User: The target is a NUMOD1 domain-containing protein from Carnobacterium viridans, possibly just one domain of it, and the binder is an antibody Fv.

Target: MKSETEMKMIKRKRSKEVTVRNKFTGEEKVFNTVGEASEFLGCSRVHLSGIISGKRKNRTEYIFSTD

Starting binder: VH: QVQLVQSGAEVKKPGSSVKVSCKASGGTDDSSAISWVRQAPGQGLEWMGWIDSDFRLTNYAQKFQGRVIITADESSNTAYMELNSLKSEDTAVYYCAKEGLLTDPNDPDDQFEVIAIWGQGTMVTVSS VL: DIVLTQTPLSLPVSLGDQASISCRSSQSLVDSNGNTDLHWYLQKPGQSPKLLIYKASNRASGVPDRFSGSGSGTDFTLKISRVEAEDLGVYFCSQDYNLTQETFGAGTKLELK

Modelled complex:
């Protein structure tokens, strides 16, 4: 079993910066986590994660990318 | 499970407008979009547009741009489709349809978003 | 716009027959994540459409295993291994690859001979 410290390190290592680009203006913002990006967008973290993975539809003016 | 209940049948004169309602009830899914699709008698399905309530965005099929207005009232879980300048060829059954969240067999912790839940349809007849 | 061409437009069958319905897309429906954005619906007489197959080959919940979808890219097939009376109606393919102009095929009517 991995220790709690190892699990925290694995979770931090799997956290991805999220680049949010407006496809019309080209302006970019970079967020440290999907959660922070979702707060900026006004949607749930789970919803944005689904958009980034391609499972959910991206109806926004933004393009999302991760490391 | 989410259910979509639409307003009743309408008979309209050419040049007038119709506004069809679509109330969502019963479910607590995370899907945010309602599409509108119509079907003329004996014909196929024609996509009209969608509204995404999380982002408050709309998109209309090019054929209906300028004549259709899709809105939503989040407090009542109701979407609306208004079609203006009605013509006889607008006689059709109008459906609202909601995205369902469907299992990805290759990644069971994630779900696809696909139109899966349809209202019962609203017949709109345009005649003089 | 992405055009979906269904063949045949009418498919007469006897109960117990195998049925095969084709949908051809004017362009590839494989998205940037490798998923195929093609879906199948059945509309029984007097009813709303019901989702049968999503992402080309996945059966929706409650859909019998006699239904199967296949294909990738531009050519897609829906098969019914043994047609039952409850399968009669009009089958539509649809694409949501282009979220600003979603489209349906014209439909294939599955009907008794």
């Amino acid at each position: 079993m991995k220790s709690e410290t190892e699990m925290k390190m694995i979770k931090r290592k799997r956290s991805k910066e999220v680049t949010v680009r407006n496809k019309f203006t080209g302006e970019e913002k970079v967020f440290n986590t999907v959660g922070e990006a979702s707060e900026f967008l006004g949607c749930s973290r789970v919803h944005l994660s689904g958009i980034i993975s391609g499972k959910r539809k991206n109806r926004t003016e933004y393009i999302f990318s991760t490391d | 499970q989410v259910q979509l209940v639409q307003s009743g049948a309408e008979v309209k004169k050419p040049g007038s407008s119709v506004k069809v309602s679509c109330k969502a009830s019963g479910g607590t899914d995370d899907s945010s979009a309602i599409s509108w699709v119509r079907q003329a008698p004996g014909q196929g399905l024609e996509w009209m547009g969608w509204i995404d309530s999380d982002f408050r965005l709309t998109n209309y099929a090019q054929k209906f741009q300028g004549r259709v207005i899709i809105t939503a009232d989040e407090s009542s879980n109701t979407a609306y489709m208004e079609l203006n300048s009605l013509k006889s060829e607008d006689t059709a059954v109008y459906y609202c349809a909601k995205e369902g969240l469907l299992t990805d067999p290759n990644d069971p912790d994630d779900q696809f978003e696909v139109i899966a839940i349809w209202g019962q349809g609203t017949m709109v007849t345009v005649s003089s | 716009d992405i055009v979906l061409t269904q063949t045949p437009l009418s498919l007469p069958v006897s109960l117990g027959d195998q049925a095969s319905i084709s949908c051809r897309s004017s362009q590839s429906l494989v998205d940037s994540n490798g998923n195929t954005d093609l879906h199948w619906y059945l509309q029984k007489p007097g009813q709303s459409p019901k989702l049968l197959i999503y992402k080309a080959s996945n059966r929706a919940s409650g859909v019998p295993d006699r239904f199967s979808g296949s294909g990738s890219g531009t050519d897609f097939t829906l098969k019914i291994s043994r047609v039952e009376a409850e399968d009669l109606g009009v089958y539509f393919c649809s694409q949501d690859y282009n979220l600003t102009q979603e489209t349906f095929g014209a439909g294939t009517k599955l009907e008794l001979k």

What is the site like?

Model: A basic loop presents Lys55, Arg56, Lys57 and Arg59 to acidic antibody side chains, beside a helix bearing His47 and Ile51. All structures here are computed, and every verdict on binding comes from a prediction, not a measurement. Numbering runs sequentially along each chain; binder residues are marked heavy or light, and the rest are the target's.

User: What does heavy Ala33Tyr do in the first round?

Model: Predicted affinity decreases. Tyrosine keeps alanine's contact with Arg59 and hydrogen-bonds to the Lys57 backbone, but heavy Asp52 and heavy Asp104 lose their salt bridges. The ring may be too bulky here.

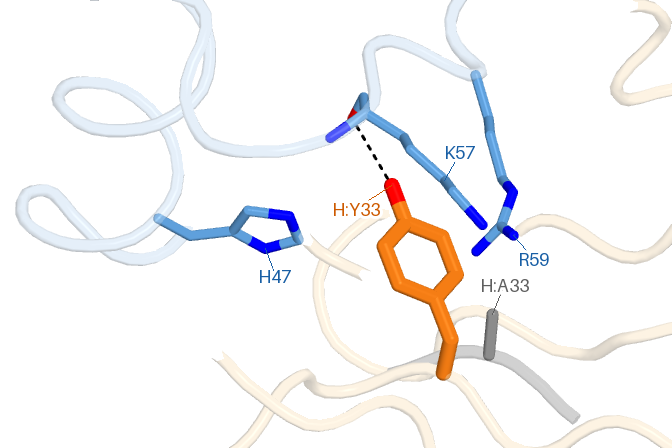
Heavy Ala33Tyr, with the old side chain gray, the new one orange, and target His47, Lys57 and Arg59 blue. Dashes in these pictures mark polar contacts in a single prediction; the description keeps to bonds found in a majority of the models.

User: And heavy Asp110Ser, in CDR-H3?

Model: Predicted affinity is essentially unchanged. Aspartate rests against Lys55 while serine has no lasting contact, so that interaction seems dispensable.

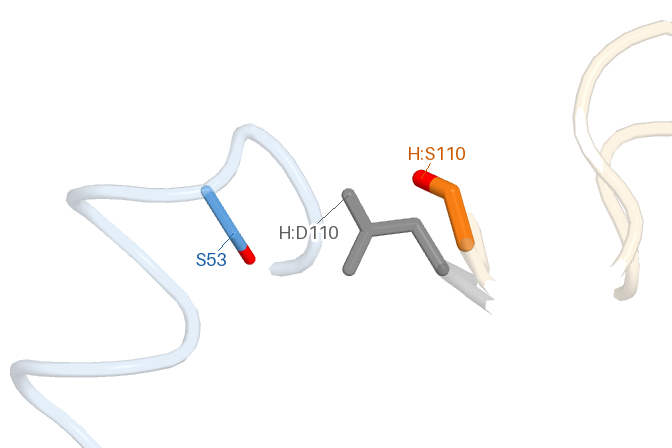
Heavy Asp110Ser near target Ser53, with the old binder overlaid on the new pose.

User: What about heavy Glu113Leu?

Model: The calculation strongly disfavors it. Glutamate forms salt bridges with Arg56 and Arg59 and hydrogen-bonds to the Lys57 backbone. Leucine's side chain can do neither, though the variant cannot be placed reliably enough to read its contacts. The starting design remains the current lead.

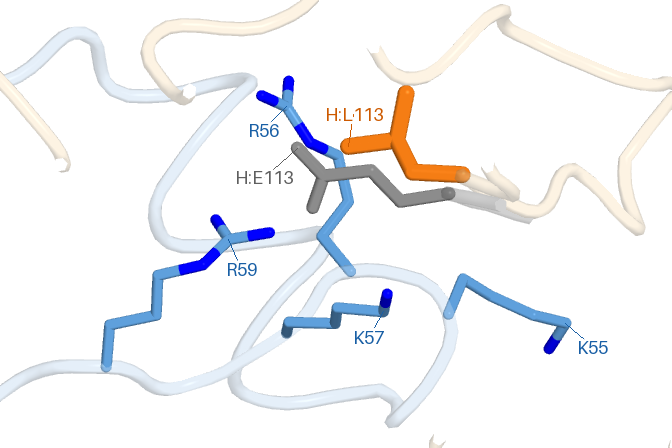
Heavy Glu113Leu overlaid on the earlier pose, with target Lys55, Arg56, Lys57 and Arg59.

User: How does light Asp37Tyr fare, in CDR-L1?

Model: It gives a better predicted binder and becomes the current lead. Neither residue steadily touches the target, so the effect is presumably indirect. Elsewhere, heavy Asp54 and heavy Arg56 gain hydrogen bonds to the target backbone, while some CDR-H3 contacts with Lys55 disappear.

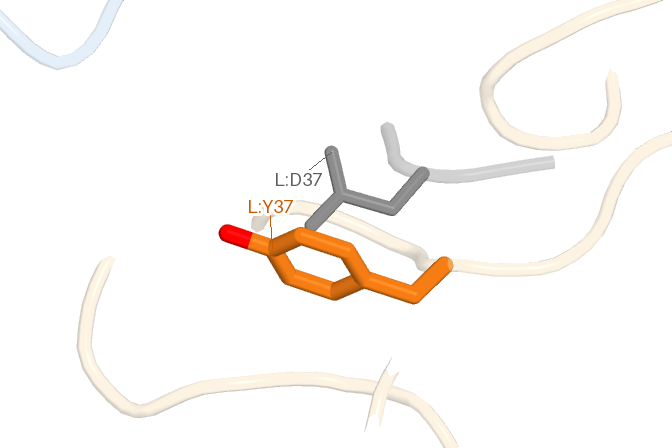
Light Asp37Tyr, with no target residue near enough to draw.

User: Suppose heavy Ser32Trp and heavy Leu101Asp come together?

Model: Predicted affinity falls sharply. Tryptophan reaches Val46, His47 and Arg56, where serine only grazes Arg56, and aspartate trades leucine's Lys55 contact for a salt bridge to Arg56. However, heavy Arg56 and heavy Glu113 lose hydrogen bonds to the target backbone. Neither substitution can be blamed alone.

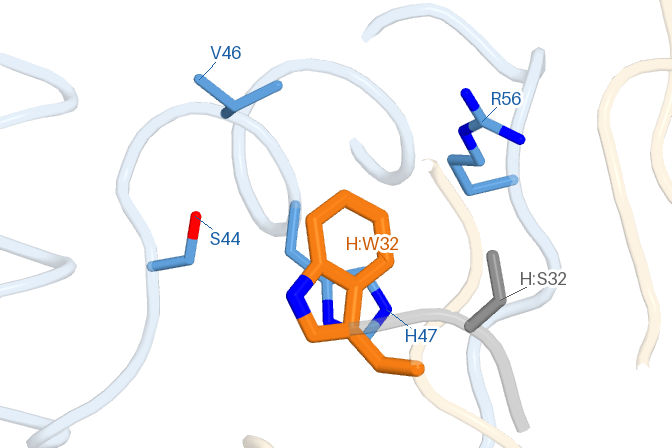
Heavy Ser32Trp with target Ser44, Val46, His47 and Arg56.

User: And heavy Ser31Asp with heavy Ser32Pro?

Model: This CDR-H1 pair is favored by the calculation and joins the current lead. Aspartate gives up serine's His47 contact and backbone hydrogen bond to Arg56 for a salt bridge with that arginine, while proline now lies against His47. Heavy Leu101 also reaches Arg56. The substitutions may complement each other, but their shares are unknown.

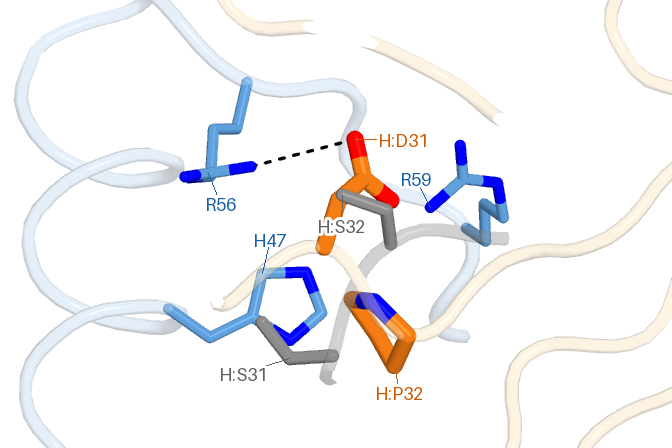
Heavy Ser31Asp and Ser32Pro with target His47, Arg56 and Arg59.

User: What follows from heavy Asp54Gly plus heavy Glu113Tyr?

Model: The design is less likely to bind, by the model. Glycine loses aspartate's hydrogen bonds to Ser44 and His47. Tyrosine still touches the basic loop but lacks the salt bridges to Arg56 and Arg59. Either loss could matter.

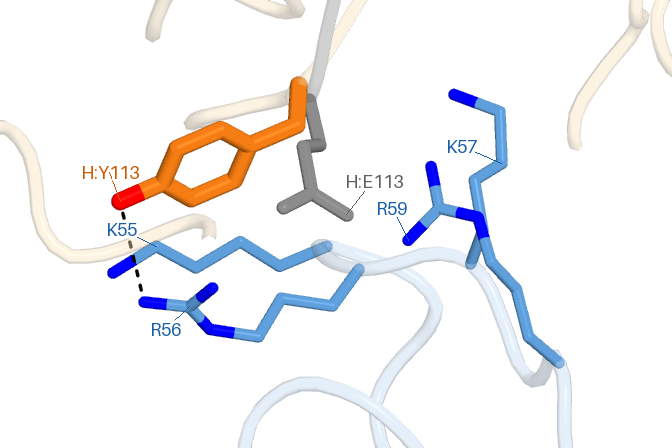
Heavy Glu113Tyr with target Lys55, Arg56, Lys57 and Arg59.

User: How does the round with heavy Ala33Ile go?

Model: Predicted affinity increases, and isoleucine is carried forward. In the preceding lead alanine only brushes Arg59, whereas isoleucine sits against it. A medium-sized nonpolar group plausibly fits along the arginine, enough to offset heavy Asp52 losing its salt bridge there.

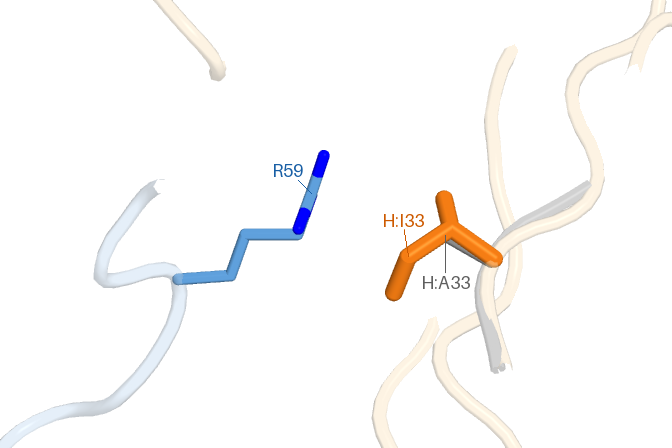
Heavy Ala33Ile with target Arg59.

User: Then heavy Ile33Gln?

Model: That makes a far poorer predicted binder. Glutamine replaces the nonpolar contact with hydrogen bonds to His47 and Arg59, which may not repay the cost of taking its amide out of water.

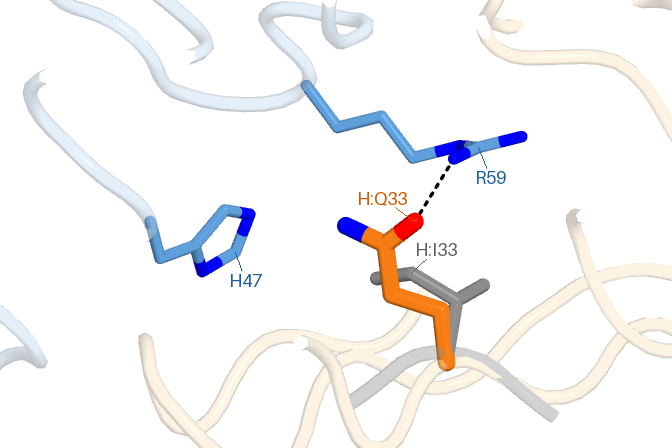
Heavy Ile33Gln with target His47 and Arg59.

User: What does light Asp96Asn do, in CDR-L3?

Model: It is predicted to destabilize the complex. The salt bridge to Lys57 gives way to a backbone hydrogen bond, and heavy Glu99 loses its own bridge to that lysine. Negative charge appears important around Lys57.

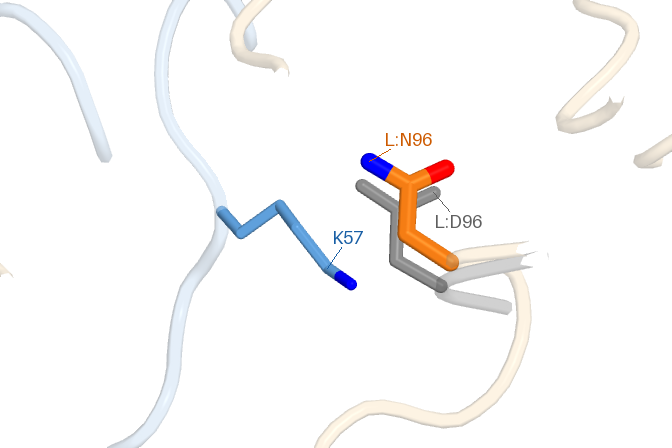
Light Asp96Asn with target Lys57.

User: And heavy Ile33Ala with heavy Gln111Glu?

Model: Together they are strongly disfavored by the calculation. Glutamate turns glutamine's hydrogen bond with Lys55 into a salt bridge, alanine still touches Arg59, and heavy Asp52 regains its bridge. Losing isoleucine's bulk may outweigh those gains, but this round alone cannot separate the substitutions.

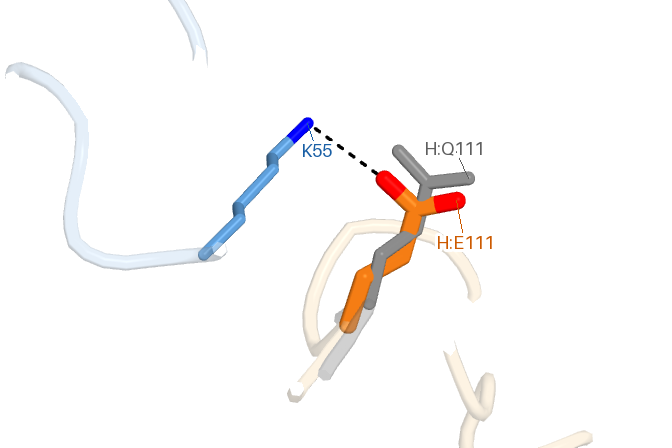
Heavy Gln111Glu with target Lys55.

User: What about heavy Ile115Leu?

Model: The calculation has no clear preference, so the current lead stays. Isoleucine makes no persistent target contact and leucine merely skims Lys57, suggesting a peripheral position.

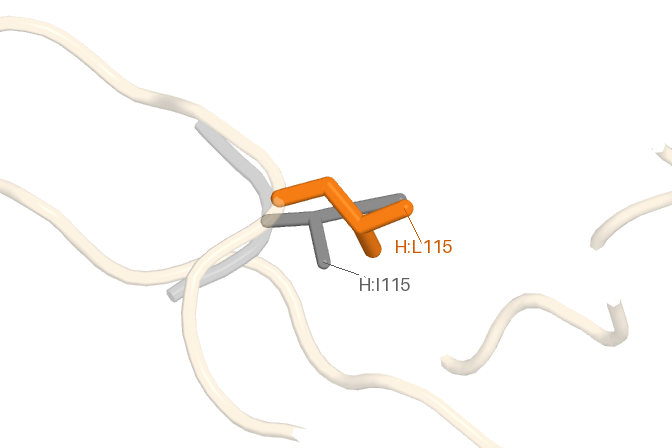
Heavy Ile115Leu, with no target residue close enough to show.

User: And heavy Leu57Tyr, in CDR-H2?

Model: Predicted affinity decreases greatly. Leucine leans on Thr60; tyrosine keeps that contact, reaches Arg59 and hydrogen-bonds to Glu61. These contacts do not explain the drop.

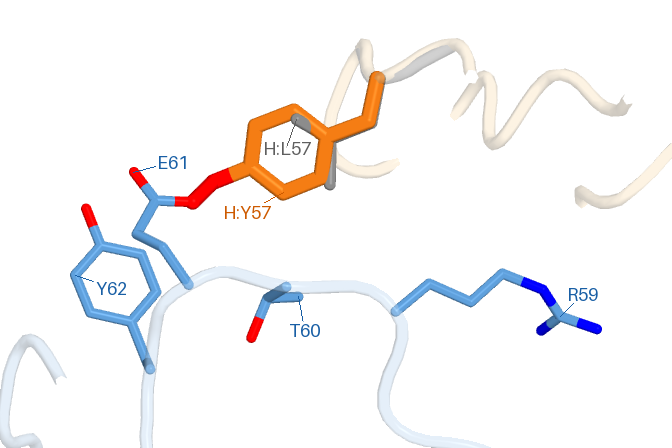
Heavy Leu57Tyr with target Arg59, Thr60, Glu61 and Tyr62.

User: How about heavy Trp50Gln with heavy Leu57Lys?

Model: By the model, this variant is much less likely to bind. Glutamine hydrogen-bonds to Arg59 but removes the aromatic face beside it. Lysine loosens the Thr60 contact and brings positive charge toward a basic loop. Either change could be responsible.

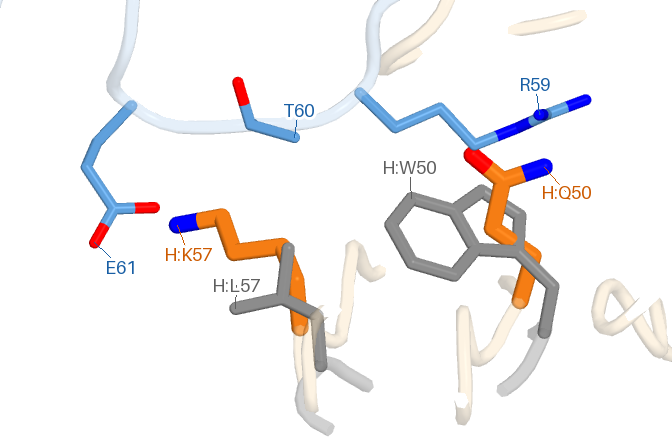
Heavy Trp50Gln and Leu57Lys with target Arg59, Thr60 and Glu61.

User: What does heavy Gln111Glu do alone?

Model: Predicted affinity stays about level, and the substitution is not kept. A salt bridge to Lys55 seems worth no more than glutamine's hydrogen bond. This points to heavy Ile33Ala as the cause of the earlier pair's decline.

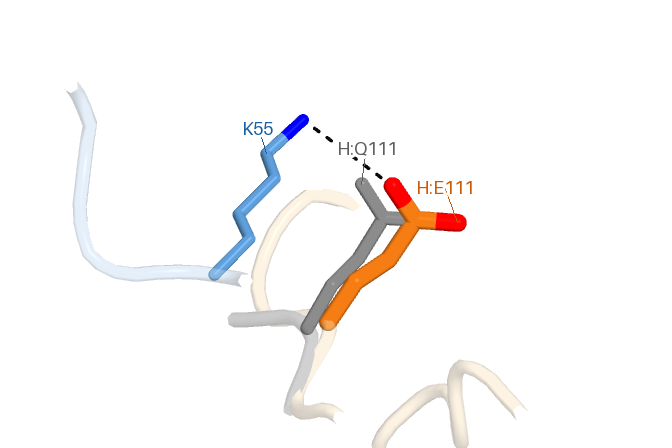
Heavy Gln111Glu beside target Lys55.

User: And heavy Asp52Arg?

Model: It is predicted to destabilize the complex severely. Aspartate has only glancing contact with His47 and Arg59, and the arginine variant yields no trustworthy pose. A long, positive side chain might crowd or repel Arg59.

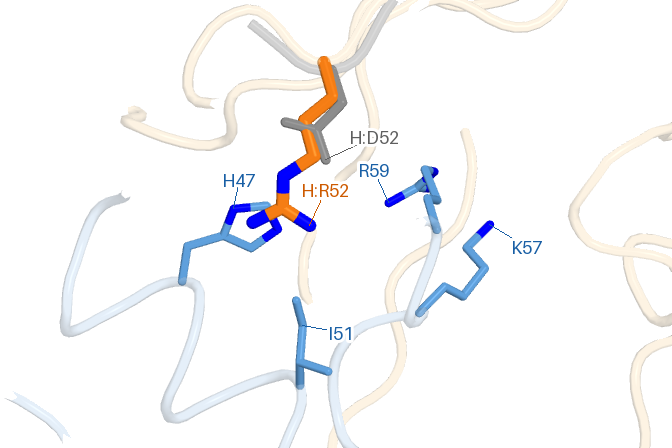
Heavy Asp52Arg overlaid on the earlier pose, with target His47, Ile51, Lys57 and Arg59.

User: What happens with heavy Glu113Val?

Model: It is a much poorer predicted binder. Valine still touches Arg56 and Lys57, but glutamate's salt bridges and hydrogen bonds vanish. As with leucine and tyrosine, the missing carboxylate is a likely reason.

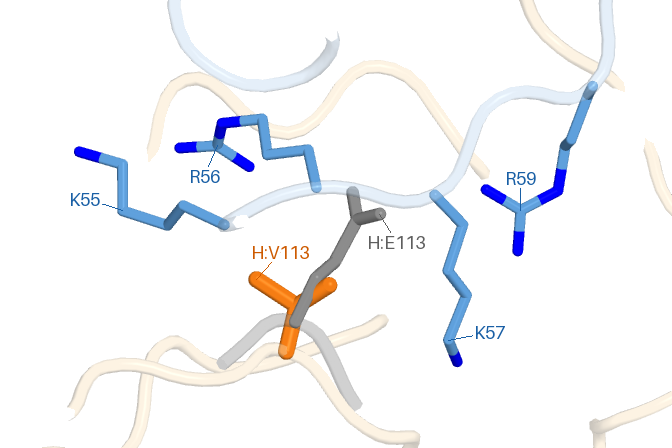
Heavy Glu113Val with target Lys55, Arg56, Lys57 and Arg59.

User: Which design comes out best overall?

Model: The one carrying light Asp37Tyr with heavy Ser31Asp, Ser32Pro and Ala33Ile. It is a far better predicted binder than the start, with a confidently modelled interface.

Final binder: VH: QVQLVQSGAEVKKPGSSVKVSCKASGGTDDDPIISWVRQAPGQGLEWMGWIDSDFRLTNYAQKFQGRVIITADESSNTAYMELNSLKSEDTAVYYCAKEGLLTDPNDPDDQFEVIAIWGQGTMVTVSS VL: DIVLTQTPLSLPVSLGDQASISCRSSQSLVDSNGNTYLHWYLQKPGQSPKLLIYKASNRASGVPDRFSGSGSGTDFTLKISRVEAEDLGVYFCSQDYNLTQETFGAGTKLELK

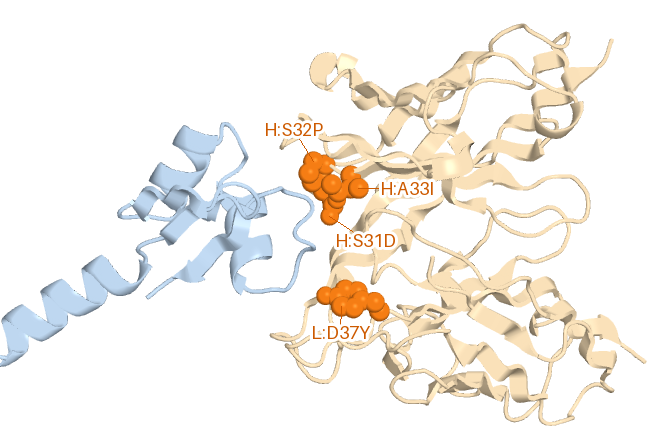
The whole final complex, with the target pale blue, the binder pale orange and the changed side chains as orange spheres.

User: So what does this target want from a binder?

Model: The predictions favor well-placed acids around the basic loop: heavy Glu113 against Arg56 and Arg59, light Asp96 against Lys57, and heavy Asp31 against Arg56, introduced together with heavy Pro32 beside His47. They also favor nonpolar surfaces, with heavy Ile33 and heavy Trp50 along Arg59 and heavy Leu57 on Thr60. Light Tyr37 appears to help indirectly.

Other modelled contacts are never tested in isolation: heavy Glu99 bridges Lys57 and Arg59, heavy Asp54 hydrogen-bonds to Ser44 and His47, and heavy Phe55 covers the patch around Ile51.

The predictions argue against removing the charge at heavy Glu113 or light Asp96, reversing it at heavy Asp52, putting tyrosine at heavy position 57, or making heavy position 33 tiny, polar or aromatic. An extra salt bridge or hydrogen bond does not by itself ensure higher predicted affinity.